# Reading a BrnT minibinder, swap by swap

The target is a BrnT family toxin from Pseudomonadota.

Target sequence: MKIEFDPLKNAINFAKHGVYFTKASKLDWDAIVIYEDRRIDYSEARYIGYAPLNIRLYYVIFTVRHDAYRIISLRKANDRELERYEKTVKTVH

Starting minibinder: QKKINKKYLKEGLKMIDSSIDKMSDKEFDKTINRHFKENPKKTKFFRKQYKKVGKIGNRKEARKELKKILKEFLKRIVKEGDDYDDDQ

A model of the two together, with the target as the first chain:
Amino acid sequence: MKIEFDPLKNAINFAKHGVYFTKASKLDWDAIVIYEDRRIDYSEARYIGYAPLNIRLYYVIFTVRHDAYRIISLRKANDRELERYEKTVKTVH
Amino acid sequence: QKKINKKYLKEGLKMIDSSIDKMSDKEFDKTINRHFKENPKKTKFFRKQYKKVGKIGNRKEARKELKKILKEFLKRIVKEGDDYDDDQ
Repeated sequence: MKIEFDPLKNAINFAKHGVYFTKASKLDWDAIVIYEDRRIDYSEARYIGYAPLNIRLYYVIFTVRHDAYRIISLRKANDRELERYEKTVKTVH
Repeated sequence: QKKINKKYLKEGLKMIDSSIDKMSDKEFDKTINRHFKENPKKTKFFRKQYKKVGKIGNRKEARKELKKILKEFLKRIVKEGDDYDDDQ
């Protein structure tokens, strides 16, 4: 699956979080825990995902396009998000 | 996090410049049109600024104006700590 994004949103994300959207291609998408983003009635489904990269958990907001994930936001997960992720993956297994 | 990271902001500002400079004319036109169509929640101010850029016939001047607008927007959202994702 390819990664795509608006390069201007990439600039905004880096200014806010210090993370380039290109890092999304390195996430472990197979271990992702996904929630539907229902904060707004979006014109297409928008997802909140938590996926690891090495020993760190990341928070990613994305949509699914034909053969691509379109990245909207990307940052390191906080401690509460990590704790929830660990509980979720433990419960499934 | 409310604190401004000046290093992140400085790099983000540079990324705006390089992204707009690297855009083809077709990509630039698509970017202007996408921001009008795909972000109905954007403030009247932001939409008004993008409309002004779309009326500039000289693309060199239009790119310069878009850089200015986006840098001002970036400084504002980083300073105000706005975490709202307004993307398409």

Every structure and effect on binding here is a computed prediction, not a measurement.

## 1. Positions 11 and 23

The first mutant swaps E to M at position 11 and M to W at position 23, and is predicted to bind worse. Methionine 11 still rests against target F14 but cannot replace glutamate's hydrogen bond to target Y20. Tryptophan 23 gives up packing against target L8, and the binder shifts. Either loss could matter, and the starting design remains the baseline.

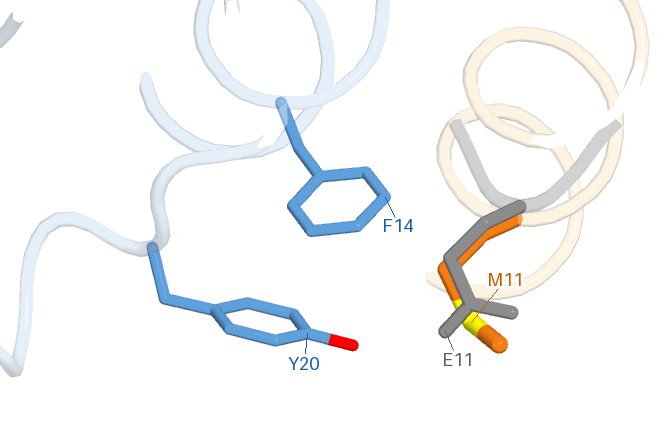
E to M at position 11 beside target F14 and Y20, with the old side chain gray, the new one orange and target residues blue. These views use one predicted model apiece and draw its polar contacts as dashes; the description keeps to bonds found in a majority of the models.

## 2. Positions 70 and 74

With L to M at position 70 and L to Q at position 74, the modelled interface deteriorates sharply. The leucines cover target L8, I12 and A15, while their replacements, in a shifted pose, pack only against A15. Polar glutamine probably suits this greasy patch poorly, though the swaps are not tested separately.

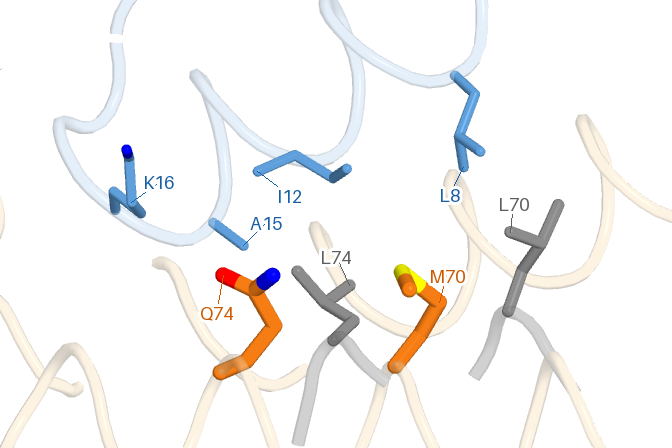
L to M at position 70 and L to Q at position 74, with target L8, I12, A15 and K16.

## 3. Positions 9 and 88

Swapping L to M at position 9 and Q to I at position 88 leaves predicted binding about the same. Both positions only graze the target, before and after, and neither swap is kept.

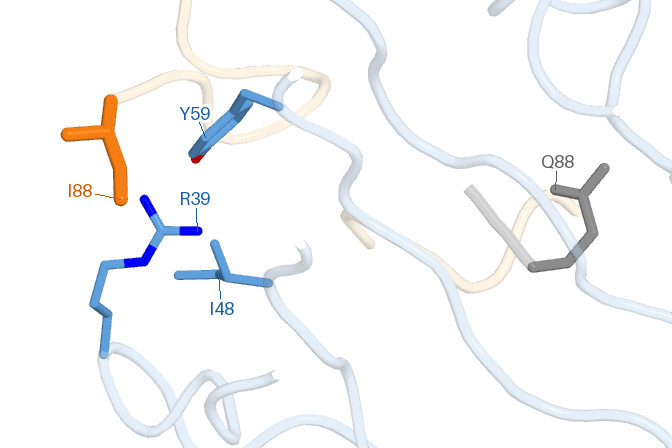
Q to I at position 88 near target R39, I48 and Y59, with the old binder laid onto the new pose.

## 4. Positions 9 and 12

The mutant with L to Y at position 9 and G to Y at position 12 is strongly disfavored by the calculation, which can no longer place the binder reliably. Binder G12 lies close to target A11, F14 and A15, so there may be no room for a ring.

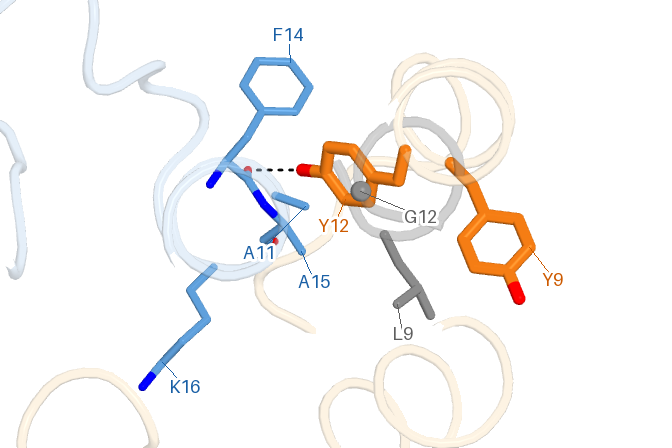
L to Y at position 9 and G to Y at position 12, with target A11, F14, A15 and K16.

## 5. Positions 19 and 35

With S to A at position 19 and H to W at position 35, the modelled interface improves. Both old residues merely brush the target. Now alanine, in the binder's first helix, packs against target P7, while tryptophan, in the second, hydrogen-bonds to target D6 and covers L8 and I12. Its large ring and NH donor seem well matched to a hydrophobic patch with an acidic edge, though either swap may contribute. This mutant becomes the baseline.

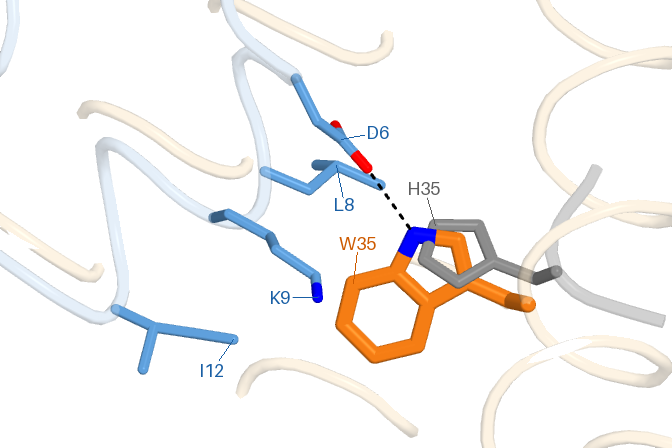
H to W at position 35, with target D6, L8, K9 and I12.

## 6. Positions 11 and 74

Combining E to M at position 11 with L to I at position 74 is predicted to impair binding. The hydrogen bond to target Y20 disappears again, and isoleucine holds target I12 but not A15. The pose moves, costing binder A19, I20 and M23 their packing around target P7 and L8.

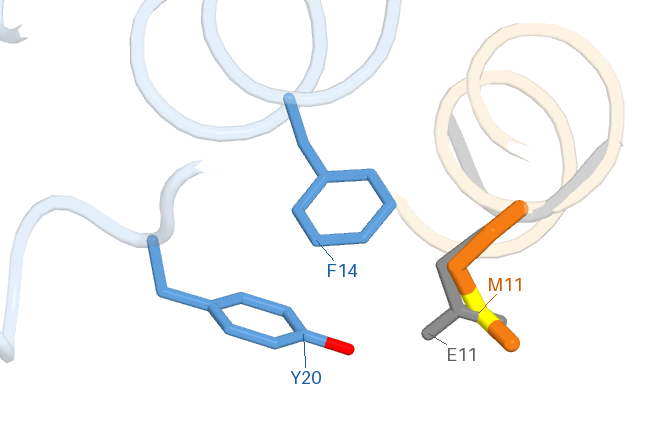
E to M at position 11, with target F14 and Y20.

## 7. Positions 34 and 70

This mutant carries R to K at position 34 and L to M at position 70, and is predicted to bind better. Local contacts do not explain why: lysine keeps the salt bridge to target D6 and still sits near the like-charged R70, while methionine keeps the packing against target L8. New contacts elsewhere, including binder I16 and L74 against target A11, may help. Both swaps join the baseline, which casts more suspicion on the glutamine in mutant 2.

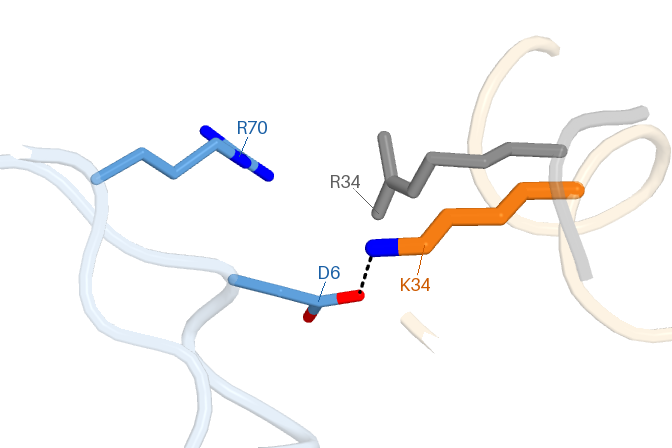
R to K at position 34, with target D6 and R70.

## 8. Positions 9 and 50

The pairing of L to V at position 9 and Y to F at position 50 is favored by the calculation and carried forward. The contacts offer no explanation. Position 9 still just skims target A15, position 50 has no lasting contact, and the binder's tail even loses backbone hydrogen bonds to target R46.

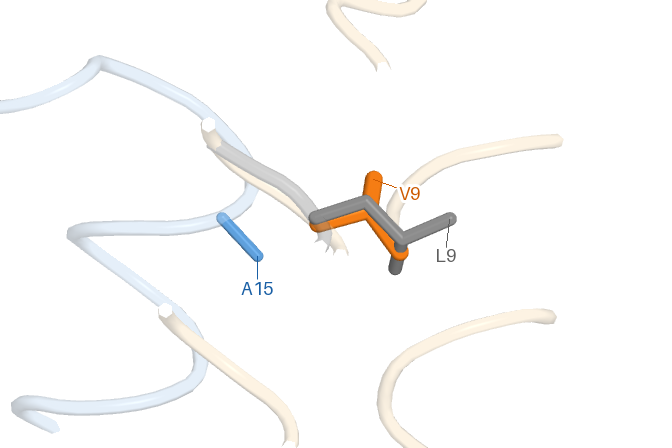
L to V at position 9, with target A15.

## 9. Positions 2 and 15

After K to E at position 2 and M to R at position 15, the modelled interface deteriorates. Position 2 loses its hydrogen bond to target H17. Methionine 15 nestles among target N10, A11, F14 and Y20, whereas arginine keeps only A11 and Y20, perhaps because a charge fits this partly aromatic surface poorly.

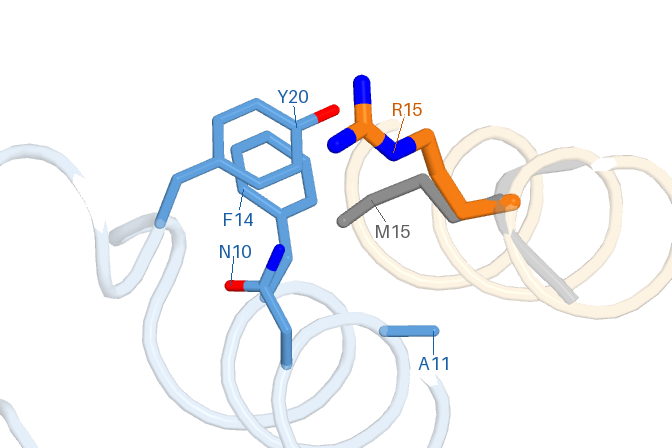
M to R at position 15, with target N10, A11, F14 and Y20.

## 10. Positions 19 and 88

With A to R at position 19 and Q to K at position 88, the binder is predicted to bind much worse. Arginine reaches target L8 as well as P7, but the binder shifts and its E11 loses the hydrogen bond to target Y20. Lysine hardly meets target R46, so bulk at position 19 is the likelier cause.

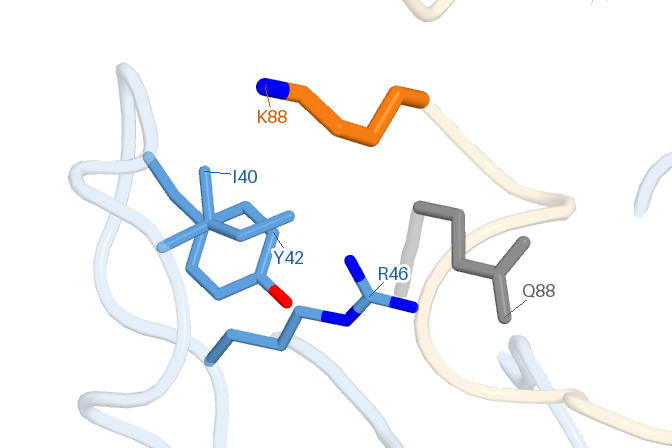
Q to K at position 88 near target I40, Y42 and R46, with the old binder laid onto the new pose.

## 11. Positions 20 and 87

Swapping I to N at position 20 and D to H at position 87 is predicted to impair binding severely, and no dependable pose emerges. In the baseline, binder I20 sits against target L8 while binder D87 only brushes target R46. Losing the hydrophobic isoleucine is a plausible reason.

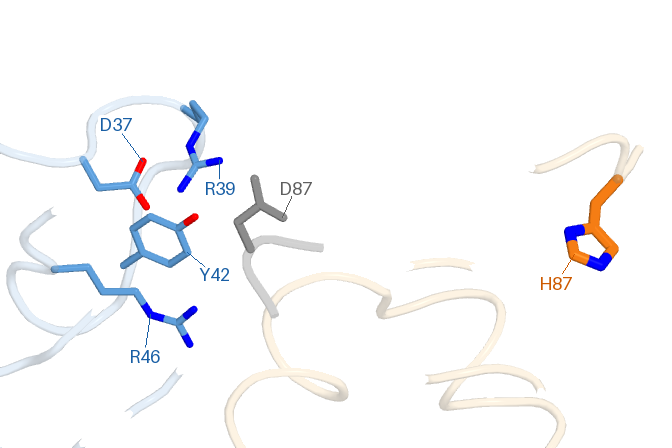
D to H at position 87 near target D37, R39, Y42 and R46, with the mutant laid onto the baseline's pose.

## 12. Positions 11 and 20

The combination of E to A at position 11 and I to L at position 20 is heavily disfavored by the calculation. Packing against target F14 and L8 survives at these positions, but alanine cannot hydrogen-bond to target Y20. The pose changes, and binder M70, F73 and I77 lose contacts. The missing bond, leucine's different branching or both could be responsible.

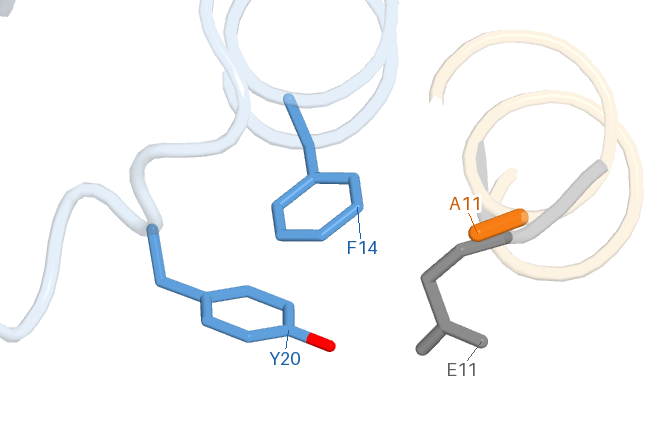
E to A at position 11, with target F14 and Y20.

## 13. Positions 73 and 87

With F to L at position 73 and D to E at position 87, predicted binding hardly changes, and the baseline stays. Leucine loses phenylalanine's contact with target I12, and glutamate finds no steady partner. Added packing between binder W35 and target D6 may compensate.

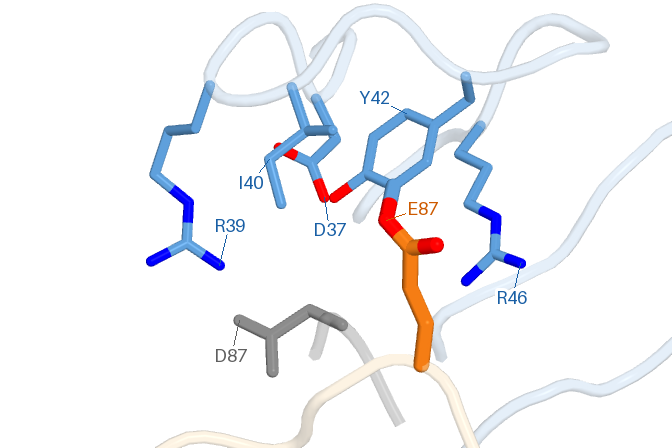
D to E at position 87, with target D37, R39, I40, Y42 and R46.

## 14. Positions 19 and 84

Swapping A to G at position 19 and Y to Q at position 84 makes little difference to the calculation, so neither is kept. Glycine loosens the contact with target P7, but binder M23 picks it up. Position 84 loses only a glancing touch on target R39.

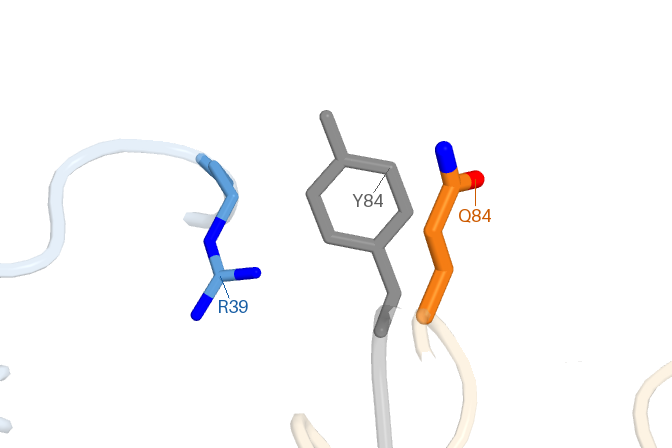
Y to Q at position 84, with target R39.

## 15. Positions 8 and 34

The mutant with Y to H at position 8 and K to H at position 34 is predicted to bind about as well as the baseline, which stands. The smaller ring at position 8 keeps target F14, A15 and G18 but lets go of H17. Position 34 no longer holds a positive charge near target R70, with no evident net benefit.

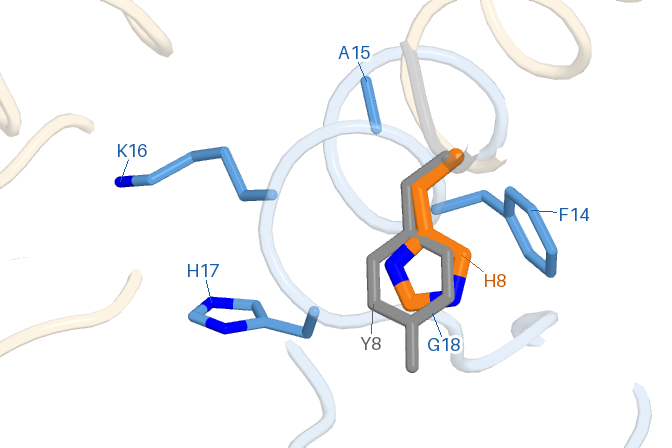
Y to H at position 8, with target F14 through G18.

## 16. Positions 8 and 84

With Y to L at position 8 and Y to K at position 84, the modelled interface is about as good, and the baseline is retained. Leucine also covers target F14, A15 and G18, suggesting that a ring is optional, while lysine makes no stable contact. Binder E11 loses its hydrogen bond to target Y20, so that bond alone may not explain the earlier setbacks.

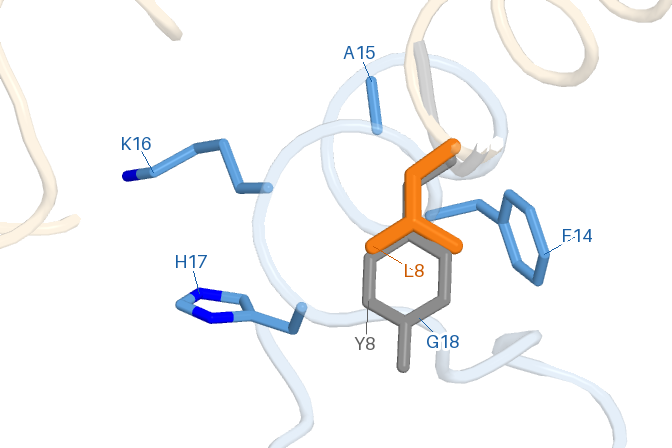
Y to L at position 8, with target F14 through G18.

## 17. Positions 11 and 84

Pairing E to Q at position 11 with Y to R at position 84 leaves predicted binding essentially level, and neither swap is adopted. Glutamine preserves both the packing against target F14 and the bond to Y20, so a negative charge seems unnecessary. Arginine lies against target R39, where repulsion may cancel the added contact.

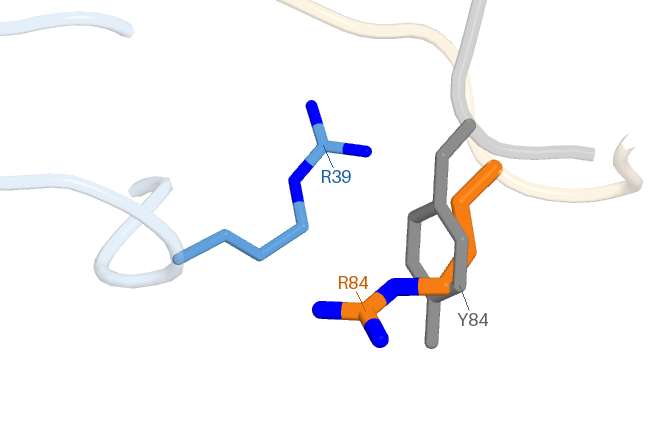
Y to R at position 84, with target R39.

## What this target wants

The best design is mutant 8, predicted to bind far better than the start, with a confidently modelled interface. Its new residues are V9, A19, K34, W35, F50 and M70.

Final sequence: QKKINKKYVKEGLKMIDSAIDKMSDKEFDKTINKWFKENPKKTKFFRKQFKKVGKIGNRKEARKELKKIMKEFLKRIVKEGDDYDDDQ

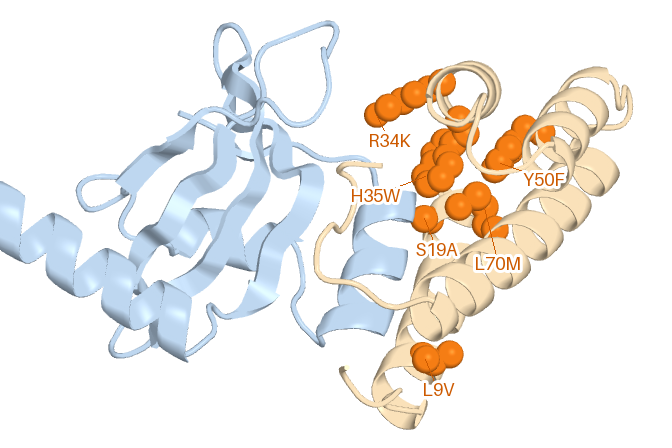
The whole final complex, with the target pale blue, the binder pale orange and side chains that differ from the start as orange spheres.

The predictions favor hydrophobic cover along the target helix from P7 to H17. Binder I16, I20, M23 and M70 surround target L8, while binder L74, I77 and V78 cover target I12, A15 and K16. Binder Y8, E11 and M15 gather around target F14, with histidine or leucine tolerated at position 8.

Polar contacts edge this patch. The favored designs have tryptophan at 35, which combines packing with a hydrogen bond to target D6, and glutamate or glutamine at 11, within reach of target Y20. Binder K2 bonds to target H17, and binder E38 pairs with target K9. The tail, from 84 to 88, appears to matter less.

Because the swaps come in pairs, single-position lessons remain inferences. The predictions favor keeping positions 12 and 19 small, avoiding polar or charged side chains at 15, 20 and 74, and avoiding nonpolar replacements at 11.